# Editing a nanobody against molybdenum cofactor guanylyltransferase

The target is molybdenum cofactor guanylyltransferase from Mycobacterium sp.

Target sequence: MAAGKPASLAGVVLAGGASPWQGREKAMKQVPGSLAPMTMVEHAVSVVGERCQPVFVVASPGQSLPELPAQVVRDDVRGHGVLSAISRGLHAAAEAGATWAFLCSVDAAVLTVDVIDAVAARAAEVDADIVLPWDGSNHYLAAVYRTELAGQVDDLVAAGERNLPALIDRVDSQRVVISDSRPPADAKPTSGLRSLLGIGR

Starting nanobody (both chains are numbered sequentially): QVQLVEYGGGSVQAGGYLRLSCVASGSTRRLLVMGWYRQAPGKERELVASIISIGMTYYADSVKGRFTISRDNAKNTVYLQMNSLKPEDTAVYYCAASYDSLPDSAYWGQGTQVTVSS

Backbone model:
């Protein structure tokens, strides 16, 4: 029987939002202008899956999701906010043997494989609990978390806390500056094709 | 700088088959999305099939059951097996790829002609 491989960086995609109608609606929305007709949750799993194994999707109770190449776990406690979903995902990652997880919401504006690479590389260099991208704003829901934080998140939830600032105030975070510029190969397709399609210049 | 080169176009009788391939060079990491679009004269470019690096596939309704997309991640190469070809499949077929799936960040090939005679 082949031995299991240890997980190097797990992925956690939060498919349920802090607001049930906003999170559930966003997960199933189509990504605008995509080369593939993906829902937001399919896109998030695709990006996270480039660097993370295993990938967990944390869903609200009863939330409909497409078939995903990821393990779906449900946050059984409705209405406990984003901290409960984070706890569920970090516990799943820890049980899979990961010491770090890349954790994101389905609507994270900065979610790219390059961002995952940047925060993961920085996490290997510093002694922090969370490593997040910064472009003028903090993006805690597109960031690398130590899975051992799950216990602290549990304590916050048990104390009645529901929202991310309660966690942030207790942990050591490190920011990685990301550019608002395009990557070097970003948007320079063959010019003839762009002109033919009427897509930008 | 990523460059895409299509292979395998040509002329075939209706009911026949062709296999297209597209090789990406110059990439710094695995391309998240690779796929095929086609444009017939006087028509807008349309998605034919796309495939995500982790294996998810998407097909236009007009080709489902007849076309199969696959990829070799190690070679950054995408393939399109086209079976049961029809004259309405006649078009220029373009390879496209992106690190992040968005069309504004996509790389495009020069295209290869597929002609299906009745």
């Amino acid at each position: 029987m082949a031995a299991g491989k240890p997980a190097s960086l797990a992925g956690v995609v939060l498919a349920g939002g802090a607001s049930p109608w906003q999170g559930r609606e966003k997960a199933m929305k189509q990504v605008p202008g995509s080369l593939a007709p993906m829902t937001m949750v399919e896109h998030a799993v695709s990006v996270v899956g480039e660097r993370c194994q295993p990938v967990f999707v944390v869903a609200s109770p009863g939330q409909s999701l497409p078939e995903l190449p990821a393990q779906v776990v449900r946050d059984d406690v409705r209405g406990h906010g984003v901290l409960s979903a984070i706890s569920r995902g970090l516990h799943a990652a820890a049980e899979a043997g990961a010491t770090w997880a890349f954790l994101c919401s389905v609507d994270a504006a900065v979610l790219t494989v390059d961002v995952i690479d940047a925060v993961a590389a920085r996490a290997a260099e510093v002694d922090a609990d969370i490593v997040l991208p910064w472009d003028g704003s903090n993006h805690y829901l597109a960031a690398v978390y130590r899975t051992e934080l799950a216990g602290q998140v549990d304590d916050l939830v048990a104390a009645g806390e529901r929202n991310l600032p309660a966690l942030i105030d207790r942990v050591d975070s490190q920011r990685v500056v990301i550019s608002d510029s395009r990557p070097p190969a970003d948007a320079k397709p063959t010019s003839g094709l762009r002109s033919l399609l009427g897509i930008g210049r | 700088q990523v460059q895409l080169v299509e292979y395998g176009g040509g002329s075939v009788q209706a009911g026949g088959y062709l296999r297209l391939s597209c090789v990406a060079s110059g990439s710094t990491r695995r391309l998240l999305v690779m796929g095929w679009y086609r444009q017939a004269p006087g028509k807008e470019r349309e998605l034919v099939a796309s495939i995500i690096s982790i294996g998810m596939t998407y097909y236009a309704d007009s080709v489902k059951g007849r076309f199969t997309i696959s990829r070799d991640n190690a070679k950054n190469t995408v393939y399109l097996q086209m079976n049961s070809l029809k004259p309405e499949d006649t078009a220029v077929y373009y390879c496209a790829a992106s690190y992040d799936s968005l069309p504004d960040s996509a790389y495009w090939g020069q295209g290869t002609q597929v002609t299906v005679s009745s």

All structures and statements about binding come from predictions of the interface, and none has been tested by experiment.

## 1. S101G

Binder S101, in CDR3, forms a backbone-to-backbone hydrogen bond with L35 in a target loop. With glycine in its place, predicted affinity increases, and this design becomes the incumbent.

The pose shifts, and G101 keeps the L35 bond while its backbone adds another to target S34. Binder D100 also gains a backbone hydrogen bond to target H43, and framework W108 comes against target L35. Glycine's flexibility and lack of a side chain probably let CDR3 settle closer to the loop.

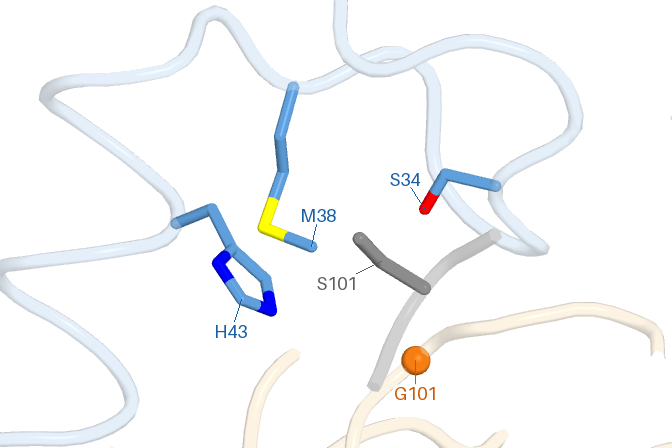
S101G near target S34, M38 and H43, with the old side chain in gray, the new residue in orange and the target's residues in blue. Each close-up shows one of several predicted models, with close polar atoms joined by dashes; only those that persist from model to model count as bonds in the text.

## 2. S53Y/Y58E/D104L

In CDR2, S53 hydrogen-bonds to target E50, and Y58 lies against target A36, P37, M38 and E42. D104, in CDR3, only grazes target R194. The calculation strongly disfavors the combination.

No reliable complex emerges, so the new contacts are unknown. Replacing a broad ring with a carboxylate near target E42 is a plausible cause, although the other edits may share the blame.

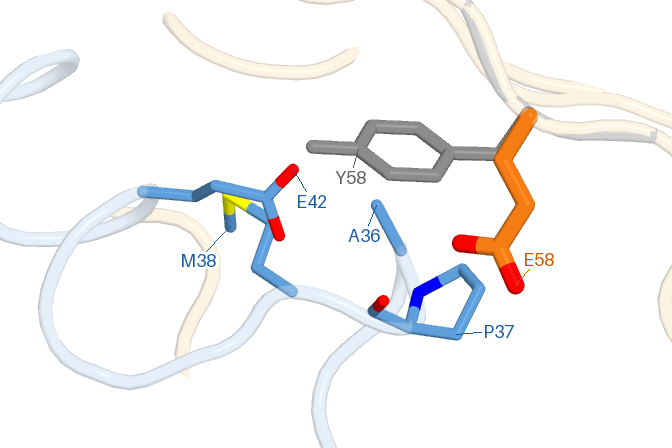
Y58E, with the variant overlaid on the earlier pose, beside target A36, P37, M38 and E42.

## 3. Y99F

This edit removes the hydroxyl from CDR3 residue Y99, which has no steady contact with the target. Predicted affinity decreases, so the incumbent stays.

F99 makes no steady contact either, but the pose moves, separating binder R29 from target V113 and binder W108 from target L35. The effect seems indirect, perhaps acting through the shape of CDR3.

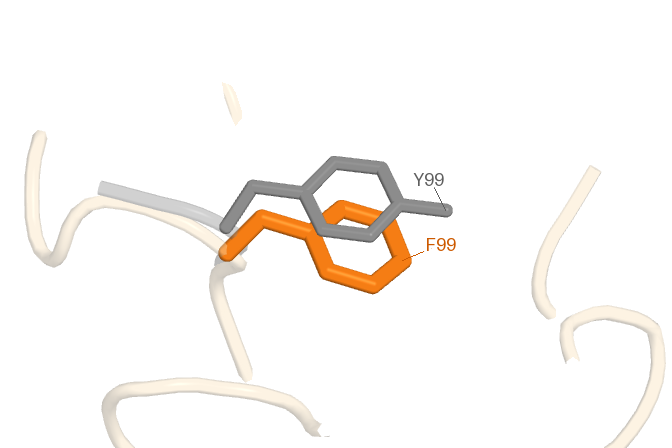
Y99F, with no target residue close enough to be drawn.

## 4. Y58K/D100Y/A106W

Binder Y58 covers target A36, P37, M38 and E42. In CDR3, the backbone of D100 bonds to target H43, and A106 touches target L35. Predicted affinity falls steeply when all three are replaced.

The binder has no dependable placement. Lysine gives up the flat ring at 58, and tryptophan may crowd L35 where alanine fits, but these effects cannot be separated.

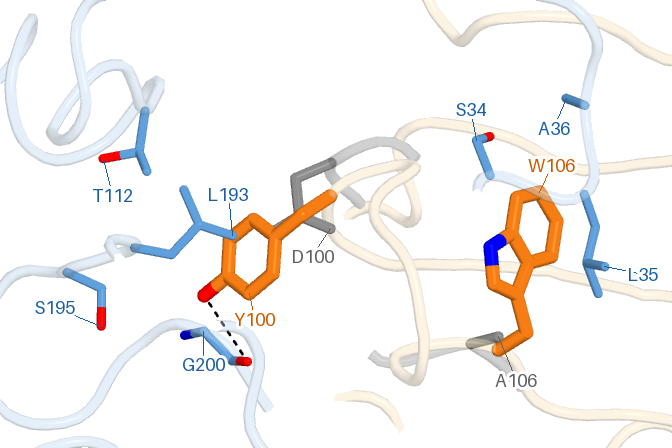
D100Y and A106W with target S34, L35, A36, T112, L193, S195 and G200.

## 5. Y58M

Methionine alone replaces the CDR2 tyrosine that rests on target A36, P37, M38 and E42. This design is heavily disfavored by the calculation.

The single edit is enough to leave the pose uncertain. Hydrophobicity by itself therefore seems insufficient, and the site probably needs tyrosine's rigid ring, its hydroxyl or both. Losing Y58 could also account for designs 2 and 4.

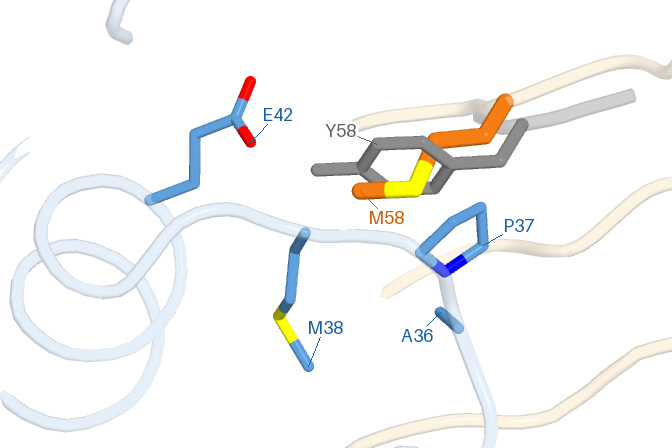
Y58M beside target A36, P37, M38 and E42.

## 6. S53P/L102Y/A106V

Binder S53 hydrogen-bonds to target E50, while in CDR3 L102 brushes target V31 and A106 contacts target L35. Together, the edits bring a large decrease in predicted affinity.

The calculation cannot settle on a bound arrangement. Proline removes the hydroxyl at 53 and constrains CDR2, while the other edits add bulk near the target loop. Any of these could be responsible.

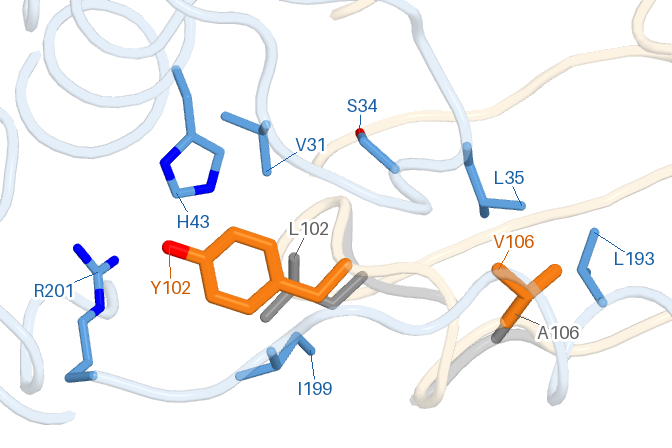
L102Y and A106V, overlaid on the earlier pose, with target V31, S34, L35, H43, L193, I199 and R201.

## 7. P103I

P103, in CDR3, sits against target G33. The calculation favors isoleucine here, and the design becomes the incumbent, carrying S101G/P103I.

In a shifted pose, I103 keeps the G33 contact and adds a backbone-to-backbone hydrogen bond with that residue. Proline has no amide hydrogen to donate, so replacing it plausibly extends the main-chain pairing between CDR3 and the target loop.

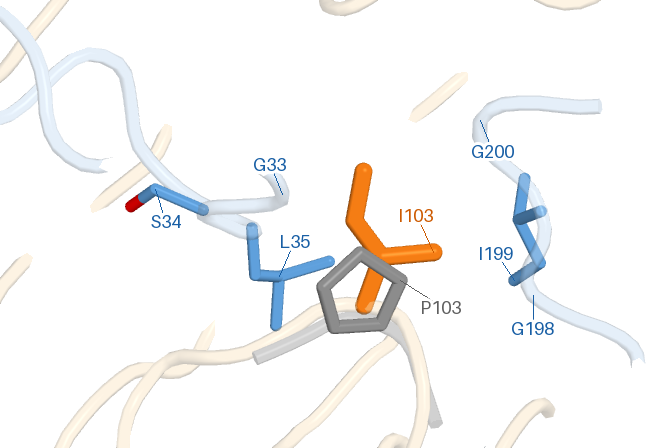
P103I, with the old binder overlaid on the new pose, near target G33, S34, L35, G198, I199 and G200.

## 8. I52T/Y99F/L102G

In CDR2, I52 contacts target M38. In CDR3, Y99 has no steady partner, and L102 skims the target from V31 to L35. Predicted affinity increases, and all three edits pass into the incumbent.

The pose shifts again, with T52 resting against S46 on a target helix and hydrogen-bonding to it. G102 lightly touches target G33, S34 and L35, and F99 has no steady contact. The gain comes despite the loss of binder R29's contact with target V113, binder R30's salt bridge to target E50 and binder Y58's hydrogen bond to target E42.

The new threonine bond and a less crowded CDR3 are both plausible reasons, though neither is isolated. Y99F is disfavored alone in design 3, so it may simply be tolerated here.

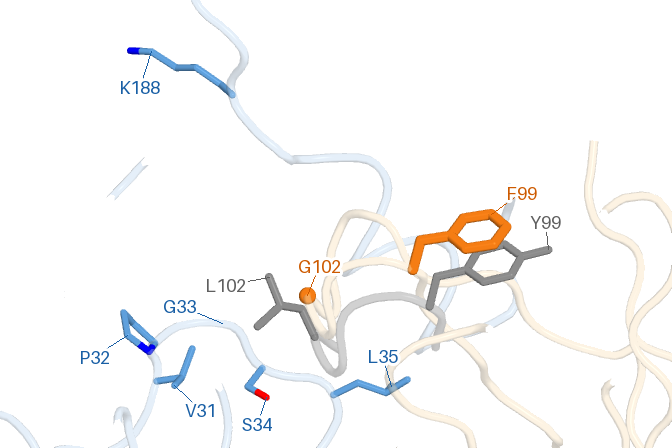
L102G and Y99F with target V31, P32, G33, S34, L35 and K188.

## 9. L32Y/I54V/G101N

Two of these binder residues lie along the target helix: L32 of CDR1 against S46, V47 and E50, and I54 of CDR2 against V45, S46, G49 and P69 of a nearby loop. G101 makes backbone hydrogen bonds to target S34 and L35. The set is strongly disfavored by the calculation.

Y32 contacts target M38, H43, S46 and V47 and hydrogen-bonds to H43, but leaves E50. The shorter V54 loses target V45 and P69. N101 keeps the L35 pairing and bonds to the backbone of target L35 and A36, but touches S34 without bonding to it. The added hydrogen bonds apparently fail to offset the disturbed fit, though no single edit can be blamed.

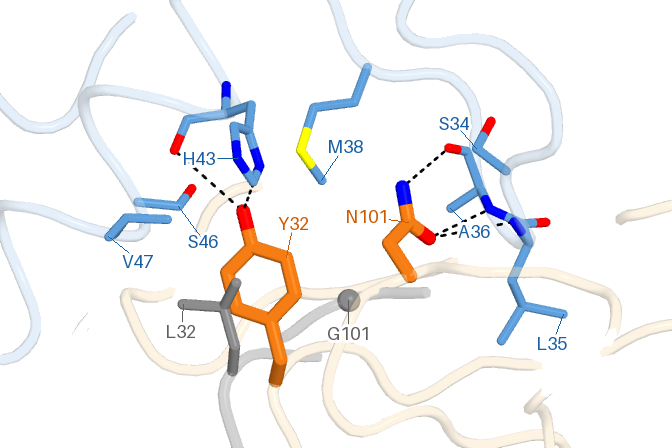
L32Y and G101N among target S34, L35, A36, M38, H43, S46 and V47.

## 10. T52E/G102F/D104Y

Binder T52 touches and hydrogen-bonds to target S46. G102 lies lightly along target G33 to L35, and D104 just reaches target G192 and L193. With these three changed, predicted affinity drops sharply.

No trustworthy pose remains. Glutamate may be too long for the S46 bond and brings negative charge toward a helix that carries target E42 and E50. The aromatic rings could also crowd CDR3.

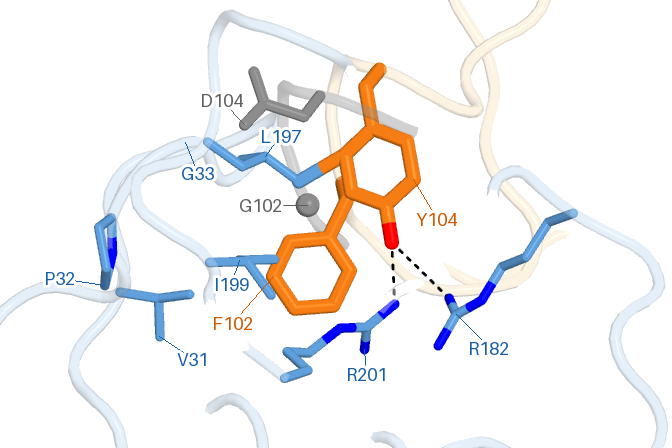
G102F and D104Y with target V31, P32, G33, R182, L197, I199 and R201.

## 11. Y58D

Aspartate replaces binder Y58, which still spans target A36, P37, M38 and E42. The result is a large decrease in predicted affinity.

As with methionine, this edit alone leaves the complex unresolved. A short carboxylate probably cannot cover the largely nonpolar patch and may be repelled by target E42. The feature common to every replacement tried at 58 is loss of the tyrosine ring and its hydroxyl.

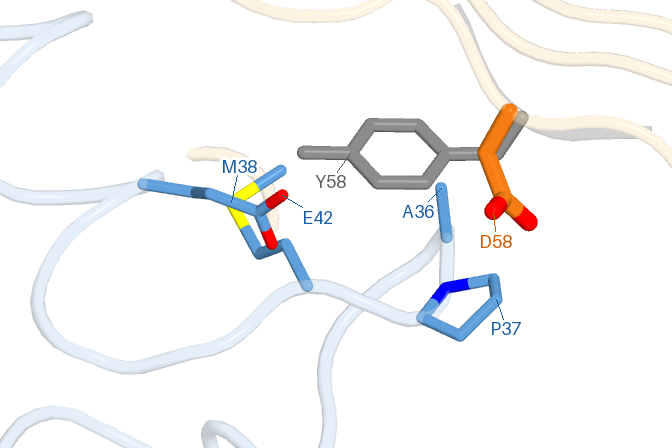
Y58D beside target A36, P37, M38 and E42.

## 12. G102V

G102, in CDR3, makes only glancing contact with target G33, S34 and L35. Valine is disfavored by the calculation, and glycine is retained.

V102 grazes the same residues and target P184 without gaining a firm contact. Its branched side chain may restrict a backbone that bonds to the target on either side, at binder 101 and 103. This is consistent with L102G helping in design 8.

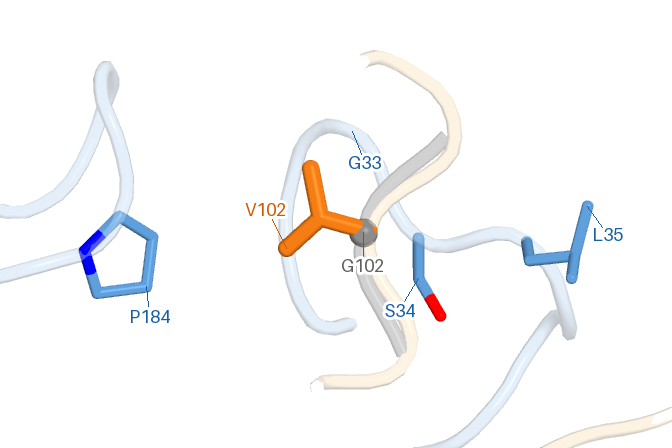
G102V near target G33, S34, L35 and P184.

## 13. R29L/I54M/D100Y

R29, in CDR1, forms a salt bridge with target D114. Binder I54 contacts target V45, S46, G49 and P69, and the backbone of D100 bonds to target H43. Predicted affinity decreases substantially.

L29 loses the salt bridge and merely brushes target R51, M54 loses target V45, and binder T52 sits less closely against target S46. Y100 keeps the H43 bond, touches target T112 and hydrogen-bonds to D114. Binder R30 and Y58 also regain their polar links to target E50 and E42, respectively. The lost charge pair and looser helix packing may outweigh these gains, but the edits are not separated.

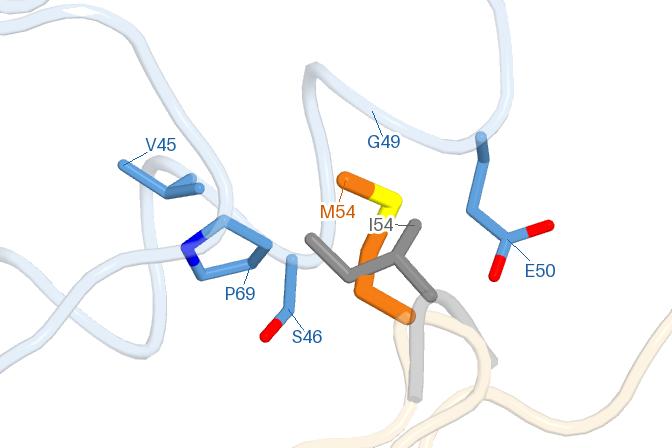
I54M against target V45, S46, G49, E50 and P69.

## 14. R29P/L32P/S98A

In CDR1, R29 pairs with target D114, and L32 rests on target S46, V47 and E50. S98, in CDR3, is at the fringe of target L35. The calculation weighs heavily against this design.

It yields no credible bound pose. The prolines remove the salt bridge and the leucine side chain and may distort CDR1. They are likelier causes than the mild S98A, although this is untested.

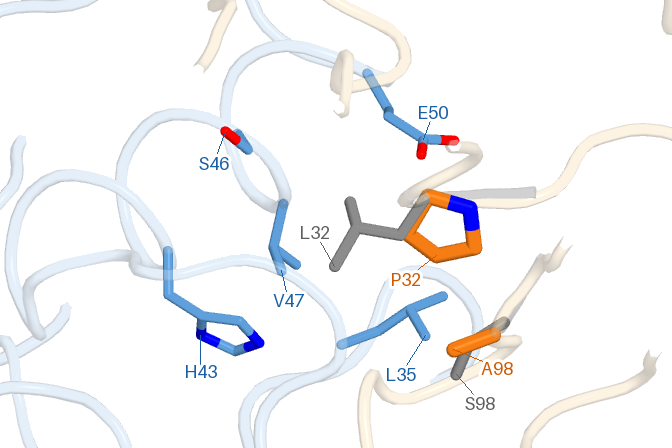
L32P and S98A, overlaid on the earlier pose, with target L35, H43, S46, V47 and E50.

## 15. T57K

T57 lies in CDR2, next to Y58, and has no steady target contact. Predicted affinity is essentially unchanged with lysine, and the incumbent is kept.

K57 also finds no lasting partner, which probably explains why the added length and charge matter so little.

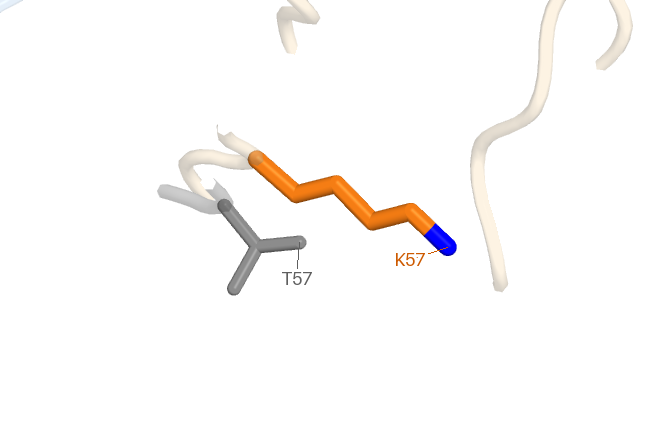
T57K, with no target residue within drawing range.

## 16. S53R

Binder S53 touches target E50 and hydrogen-bonds to it. Arginine at this CDR2 position decreases predicted affinity and is not carried forward.

R53 does form a salt bridge with E50, but its neighbors rearrange. Binder R30 contacts target V113 and takes over the D114 salt bridge from R29. Binder L32 loses target E50, while I54 gains it and loses target P69. The long side chain seems to disturb more than its charge pair repays.

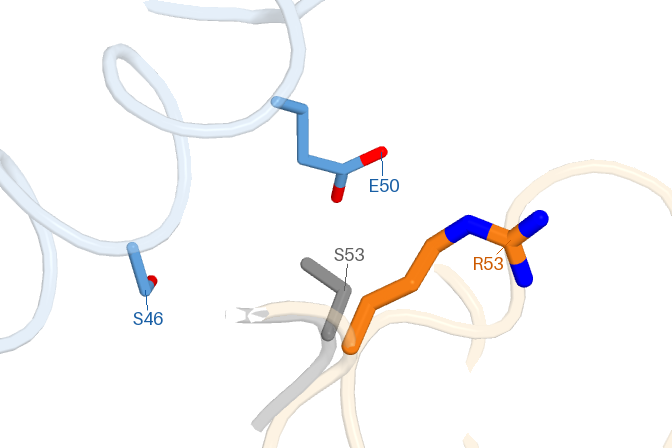
S53R beside target S46 and E50.

## The final design and what the target wants

Design 8 is the best overall. It carries I52T/Y99F/S101G/L102G/P103I, with a confidently modelled interface and much higher predicted affinity than the starting nanobody.

Final sequence: QVQLVEYGGGSVQAGGYLRLSCVASGSTRRLLVMGWYRQAPGKERELVASITSIGMTYYADSVKGRFTISRDNAKNTVYLQMNSLKPEDTAVYYCAASFDGGIDSAYWGQGTQVTVSS

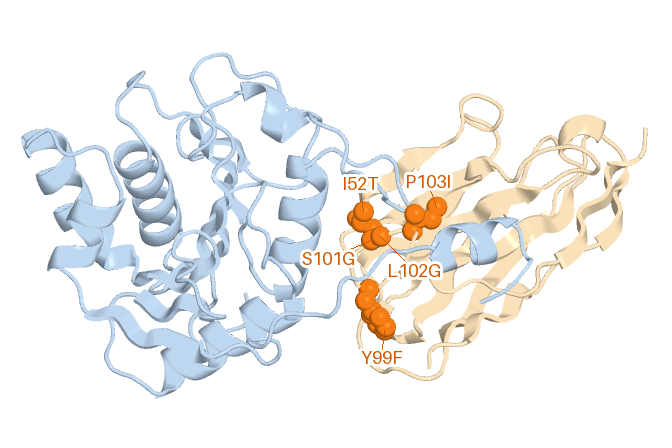
The whole final complex, with the target in pale blue, the binder in pale orange and the side chains that differ from the start as orange spheres.

Along the target loop from G33 to L35, the predictions favor main-chain hydrogen bonding by CDR3. Glycine suits binder positions 101 and 102, and isoleucine at 103 supplies the amide hydrogen that proline lacks. Target L35 is surrounded by binder V33, Y37, A96, I103, A106 and W108, so framework residues help carry the interface. The adjoining patch of target A36, P37, M38 and E42 calls for tyrosine at binder 58, the clearest side-chain preference seen.

On the target helix, the favored design has small hydroxyl-bearing residues, with binder T52 bonding to S46 and S53 to E50. Aliphatic L32 and I54 flank them, and R29 pairs with target D114. Support for 29, 32, 52 and 54 is less direct, since they change only in combination with other edits.

The predictions argue against replacing Y58, putting a branched side chain at 102 or lengthening 53 to arginine. Combinations that put proline into CDR1 or CDR2, or large aromatics into CDR3, are also disfavored. An added hydrogen bond or salt bridge tends not to raise predicted affinity when it costs the surrounding fit.